# Fitting a helical minibinder to a lipoyl-binding domain

How can a small protein cover a surface where greasy and charged side chains lie close together? Burying hydrocarbon is usually favorable, but taking water away from a charge is costly unless a partner replaces it. A lipoyl-binding domain-containing protein from Bacillales poses this problem for a 63-residue minibinder.

Target sequence: MSVPANLKYTRDHFWVRQEGDRAVIGLTESGLEKLGMILYIELPEREAIVKQNEFIGSLETVDNEHDLHSPLSGKITAVNILLERAAQLLNESPYDKGWLFAVQWSQASELEQLWDANSYQVENE

Starting binder: MTLREFVRQLIAIRRAVRDDGIDVEPALEARREKLDEAMRDHPEEATSLLGILGDLFEEEARQ

The two are predicted to dock like this:
């Protein structure tokens, strides 16, 4: 199970790819394995202002509904609309085609709290 | 019918089969009107999701 070294991570199984003053957000392969096959995802609206830990959407699997809470405060600048029609891309390509949204982050301290790959692997195991 | 509503119908079918012991064909027939509506509204997505459900039933039958 891969944990790309060039990304940052959260306890809730988000990966974060920092791109200057914005970050691209997705779900890790490990987190998706625990959830199972994703049948539907509800994503936040573009241009929404969100706070860290704010409810922003949901995932539906065959067994459960799971809430999504934002890992970072900021403004949603892009959303992966392909997932609305093909949520299984999350399972098939978690680190590439399965990205969720991008956020123009507003709180640098939140980025400093993110885990590197080694720390995530230790806590996830 | 929205894609989300269709997903909820598929979850209900799985629960009927797994939890209540209903055969797959009757569980599908009980929801045929809604499944037909989803196939009209979201033909590619509904087909893909039904395939996923079928694979899950095959896997569960082996257990």
């Amino acid at each position: 199970m891969s944990v790309p070294a060039n990304l940052k991570y959260t306890r809730d199984h988000f990966w974060v790819r920092q791109e200057g003053d914005r970050a691209v957000i997705g779900l890790t392969e490990s987190g998706l394995e625990k959830l199972g096959m994703i049948l539907y995802i509800e994503l936040p609206e573009r241009e929404a202002i969100v706070k860290q830990n704010e409810f922003i959407g949901s995932l539906e699997t065959v067994d459960n509904e799971h809430d999504l809470h934002s890992p970072l405060s900021g403004k949603i600048t892009a959303v992966n609309i392909l997932l609305e029609r093909a949520a299984q891309l999350l399972n098939e390509s978690p680190y590439d085609k399965g990205w969720l949204f991008a956020v123009q982050w507003s709180q640098a301290s939140e980025l400093e709290q993110l885990w590197d790959a080694n720390s995530y692997q230790v806590e996830n195991e | 019918m929205t894609l989300r509503e269709f997903v909820r119908q598929l979850i209900a079918i799985r629960r009927a089969v797994r939890d209540d012991g209903i055969d797959v064909e009757p569980a599908l027939e009980a929801r045929r009107e809604k499944l037909d509506e989803a196939m009209r509204d979201h033909p590619e997505e509904a087909t893909s999701l039904l395939g996923i459900l079928g694979d899950l039933f095959e896997e569960e039958a082996r257990q």

All structures and binding outcomes here are predictions, with no measurements behind them. Each mutant is made from and compared with the working design, the best so far, which is initially the starting binder.

## R4W

Q: Binder R4, in helix 1, lies against target Y40, hydrogen-bonds to S58 and forms salt bridges with E42, E60 and E65. After R4W, how well does the binder bind?

A: Probably far less well. The mutant cannot be placed reliably on the target, so its contacts are unknown. A bulky, neutral ring likely cannot replace a positive charge among glutamates. R4 stays.

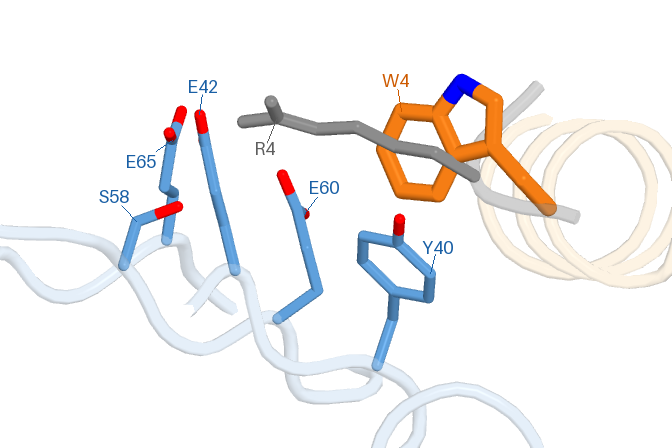
R4W, with the old side chain gray, the new one orange, and target Y40, E42, S58, E60 and E65 blue. The close-ups each come from a single predicted structure, whose polar contacts are dashed; only those that persist from model to model count as bonds in the text.

## R8K

Q: Binder R8, a turn along helix 1, forms salt bridges with target E60 and E65. What is the binding verdict on R8K?

A: Indifferent: no real change is predicted. Lysine only grazes E60, which suggests that the exact bridges are dispensable, at least while a positive charge remains nearby. The working design keeps R8.

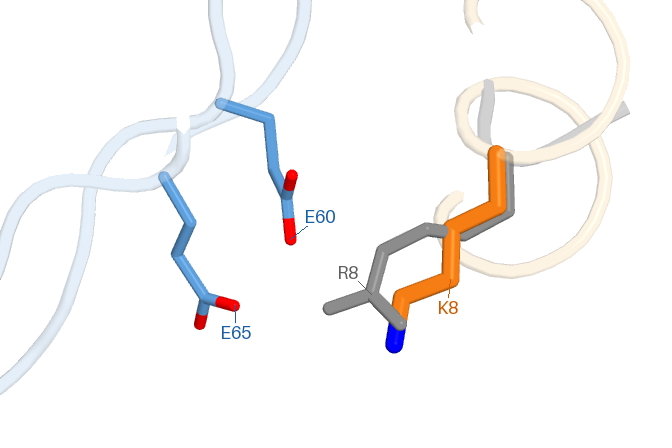
R8K beside target E60 and E65.

## R18Y and I52K

Q: Binder R18, in helix 1, pairs with target D63, while binder I52, in helix 3, rests on target M37. Is binding up, down or flat after R18Y with I52K?

A: Down, by prediction, and no dependable bound arrangement emerges. Losing a salt bridge or putting a charge against methionine could each hurt, but their effects cannot be separated. Neither mutation is kept.

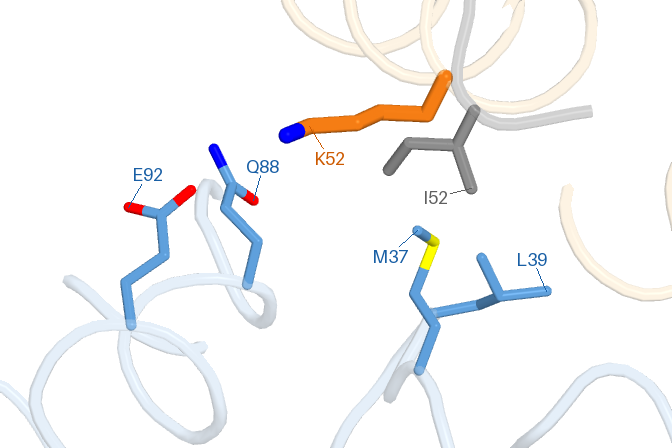
I52K with target M37, L39, Q88 and E92.

## R4M

Q: Binder R4 reaches target Y40, S58 and the glutamate cluster. Does R4M affect binding?

A: It seems to: predicted binding weakens, and the binder's placement is uncertain. Methionine is long and flexible but uncharged, so reach alone appears insufficient. R4 stays.

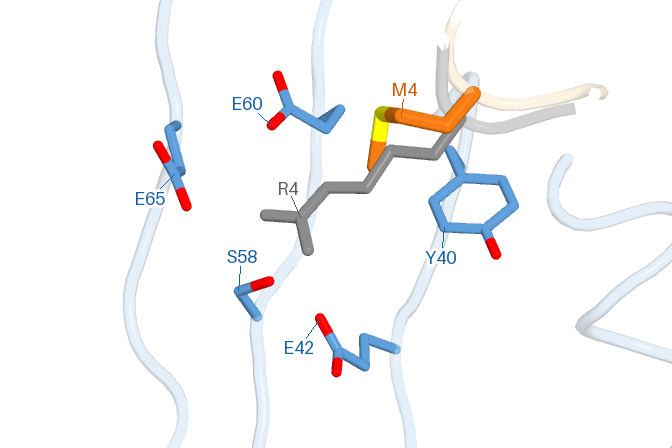
R4M with target Y40, E42, S58, E60 and E65.

## L49A

Q: Binder L49, in helix 3, sits against target L39. Is L49A predicted to strengthen or weaken binding?

A: To weaken it greatly. There is no trustworthy complex to inspect, but alanine is probably too short to preserve the hydrophobic contact between the leucines. L49 is retained.

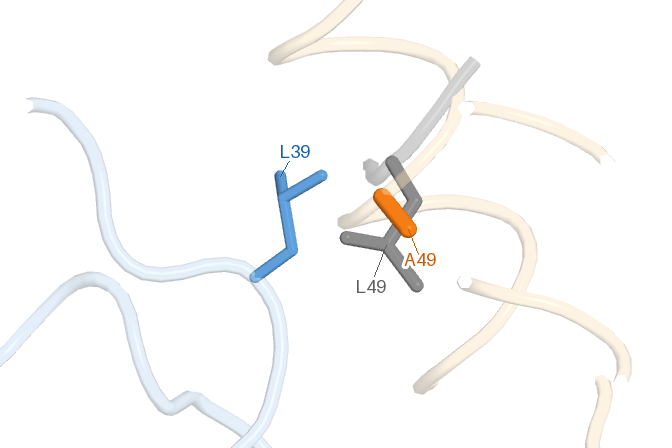
L49A beside target L39.

## R4F

Q: Binder R4 touches the ring of target Y40 as well as S58 and the glutamates. What is the binding consequence of R4F?

A: Reduced binding is predicted, with the bound geometry unresolved. Phenylalanine could in principle pack against tyrosine, but like tryptophan and methionine it lacks the charge this spot seems to need. The mutation is dropped.

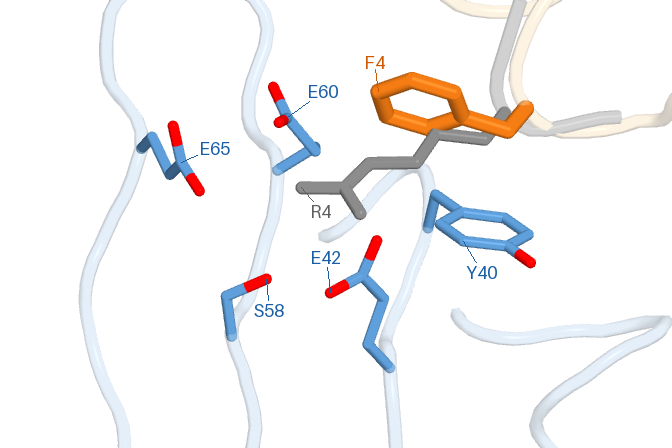
R4F with target Y40, E42, S58, E60 and E65.

## L56I

Q: Binder L56, in helix 3, contacts V62 in a target loop. After L56I, how well does the binder bind?

A: Probably better than before. Isoleucine meets the same valine, so no new partner explains the gain. Branching closer to the backbone may give a snugger fit. L56I enters the working design.

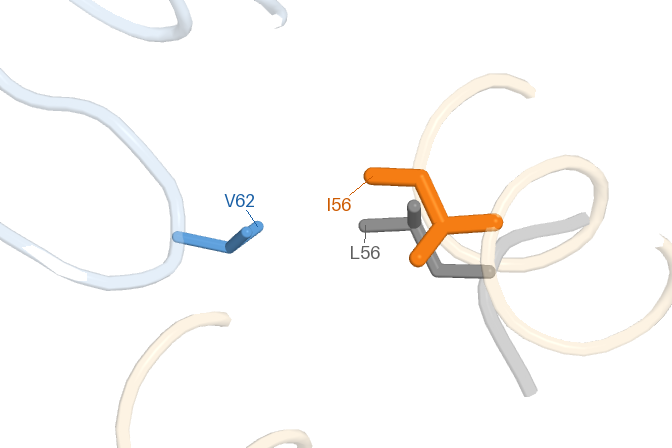
L56I beside target V62.

## S48I

Q: Binder S48, in helix 3, hydrogen-bonds to Q88 on a target helix. What is the verdict on S48I?

A: Favorable: much stronger predicted binding. I48 now lies against Q88, and binder I52 gains contact with target L39. A hydrogen bond that competes with water may be worth less here than a broader hydrophobic face. S48I is carried forward with L56I.

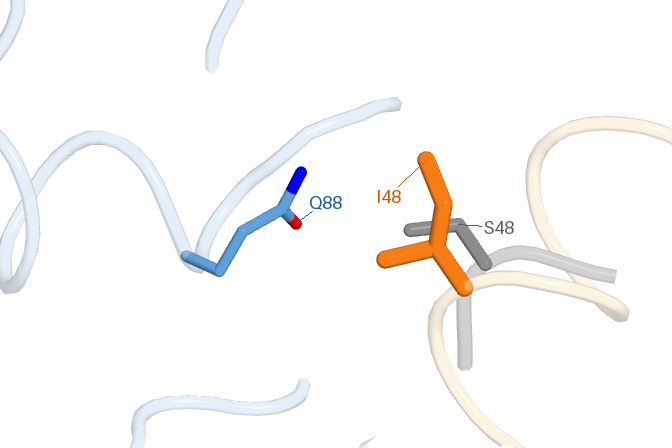
S48I beside target Q88.

## R14H and R18K

Q: In binder helix 1, R14 leans on target V62, and both R14 and R18 form salt bridges with target D63. Is binding up, down or flat after R14H with R18K?

A: Up, as computed. H14 keeps the V62 contact without the salt bridge, and K18 still pairs with D63. Binder R8 gains packing against target E60, while binder I48 and I52 lose touch with target Q88 and L39, respectively. Less crowding of positive charge around D63 may help, but neither mutation can be credited alone. Both join the working design.

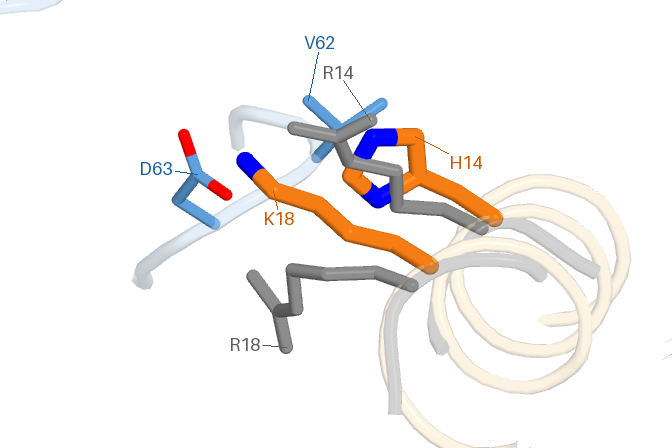
R14H and R18K with target V62 and D63.

## L53F

Q: Binder L53, in helix 3, only brushes target V62. Does L53F affect binding?

A: It seems to: modelled binding weakens, even though phenylalanine makes fuller contact with V62. The contacts do not explain the loss, though the larger ring may disturb packing among the binder's own helices. L53 stays.

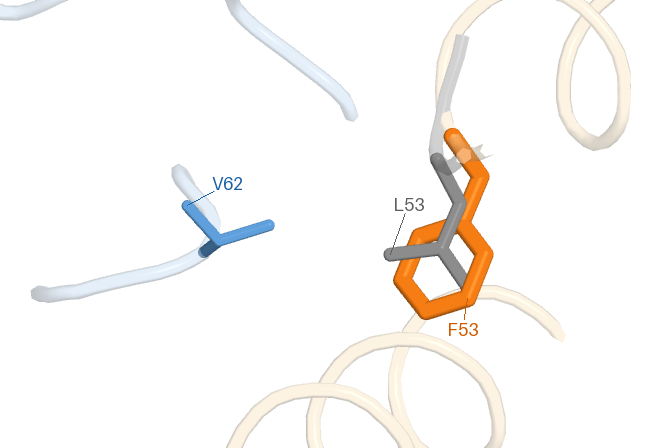
L53F beside target V62.

## L53K

Q: With binder L53 just within reach of target V62, is L53K predicted to strengthen or weaken binding?

A: To weaken it sharply. Lysine also settles against V62, probably bringing its charge into greasy surroundings. Both replacements add contact yet fare worse, which suggests that leucine's shape and nonpolar character suit this position. L53K is discarded.

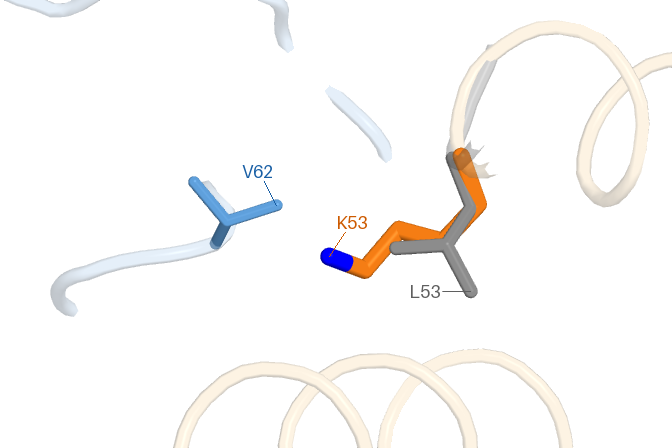
L53K beside target V62.

## E25R

Q: Binder E25, in helix 2, has no lasting contact with the target. What is the binding consequence of E25R?

A: Essentially unaltered predicted binding. Binder I48 regains contact with target Q88, but R25 itself finds no partner, which likely explains why reversing the charge matters so little. E25 is kept.

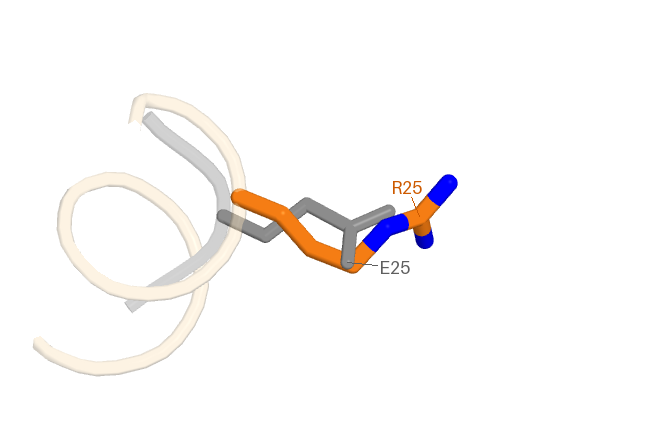
E25R, with no target residue close enough to be drawn.

## R4F and I11M

Q: In the working design, helix 1 sets R4 against target Y40, E42, E60 and E65, and I11 against target T61. After R4F with I11M, how well does the binder bind?

A: Probably less well. F4 presses on target Y40 and E60 without salt bridges, and M11 meets target V62 and N64. Binder H14 gains a hydrogen bond to target D63, while binder L3 and R8 lose their packing against target R85 and E60, respectively. The missing charge is a plausible cause, given the earlier R4F result, but the effect of I11M is not isolated. Neither is kept.

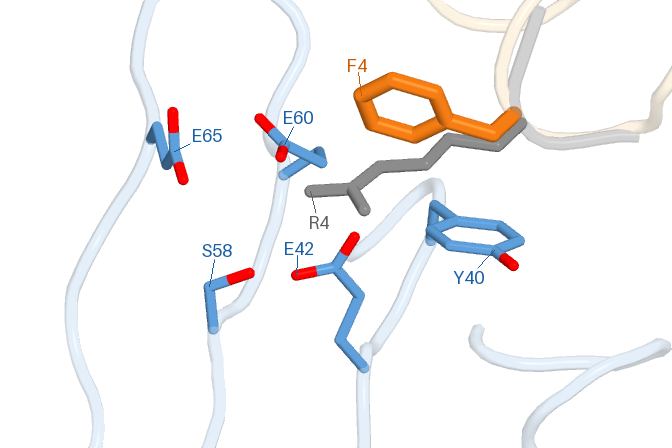
R4F with target Y40, E42, S58, E60 and E65.

## E37R

Q: Binder E37, in helix 2, has no consistent partner on the target. What is the verdict on E37R?

A: Indifferent: no real change is expected. Arginine does not engage the target either, so the position probably lies outside the interface. E37 stays.

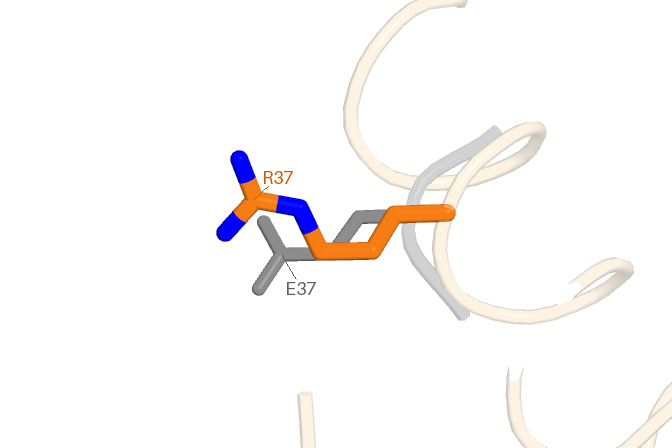
E37R, with no target residue near enough to show.

## L49A in the updated working design

Q: Binder L49 still rests on target L39, now with isoleucine next to it at binder position 48. Is binding up, down or flat after L49A?

A: Far down, by prediction. A49 makes no stable target contact, and binder L3 loses target R85. Binder I52 picks up contact with L39 but apparently cannot stand in for the leucine. L49 remains.

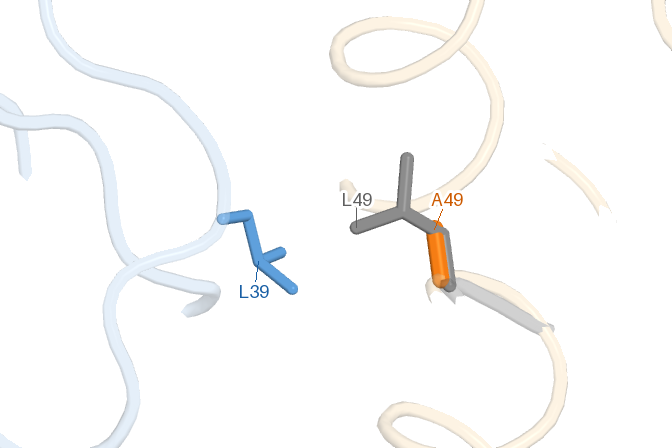
L49A beside target L39.

## P26D

Q: Binder P26, in helix 2, makes no persistent target contact. Does P26D affect binding?

A: It does not appear to: predicted binding is about the same. Aspartate also stays clear of the target, and the fold seems to tolerate losing proline's rigidity. P26 is retained.

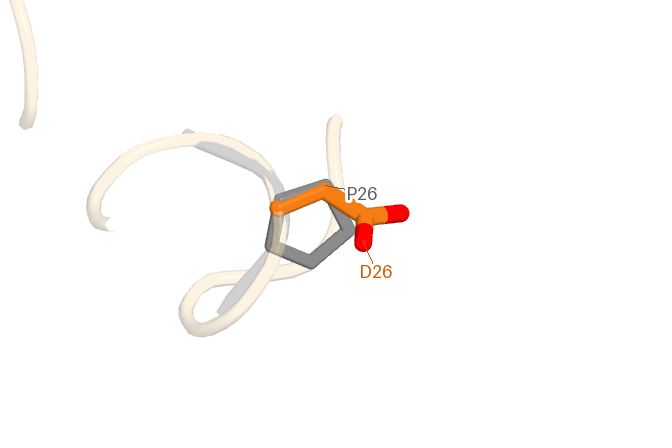
P26D, with no target residue close enough to appear.

## What this target wants from a binder

The best design overall carries R14H, R18K, S48I and L56I, and is predicted to bind far better than the start.

Final binder: MTLREFVRQLIAIHRAVKDDGIDVEPALEARREKLDEAMRDHPEEATILLGILGDIFEEEARQ

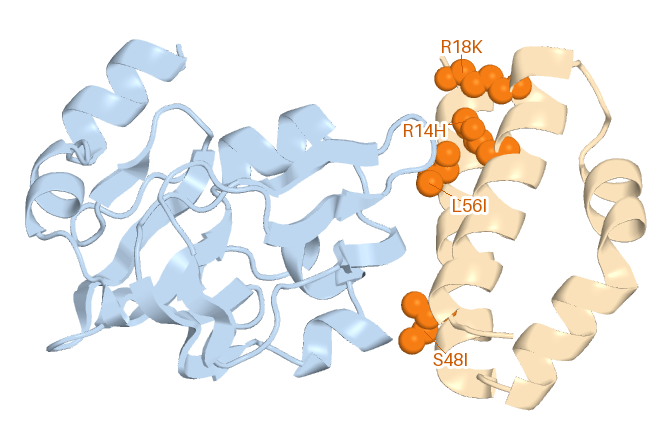
The final complex, with the target pale blue, the binder pale orange and side chains that differ from the start as orange spheres.

Along binder helix 1, the predictions favor positive charges facing the target's acids. Arginine at position 4 is the clearest case, lying on target Y40 while pairing with E42, E60 and E65. Position 8 accepts arginine or lysine, and H14 with K18 is preferred to a pair of arginines beside target V62 and D63. Binder L3, V7 and I11 add packing, and binder E45 pairs with target R85, though none of these is varied alone.

Along helix 3, the predictions favor branched hydrophobic side chains: leucine at 49 against target L39, isoleucine at 56 against target V62, and isoleucine at 48, although its contact with target Q88 comes and goes. Binder I52 completes this face against target M37 and Q88.

The predictions argue against a neutral hydrophobic residue at binder position 4, shortening L49 to alanine, phenylalanine or lysine at 53, and combining R18Y with I52K. The charge changes tried on helix 2 offer no predicted gain.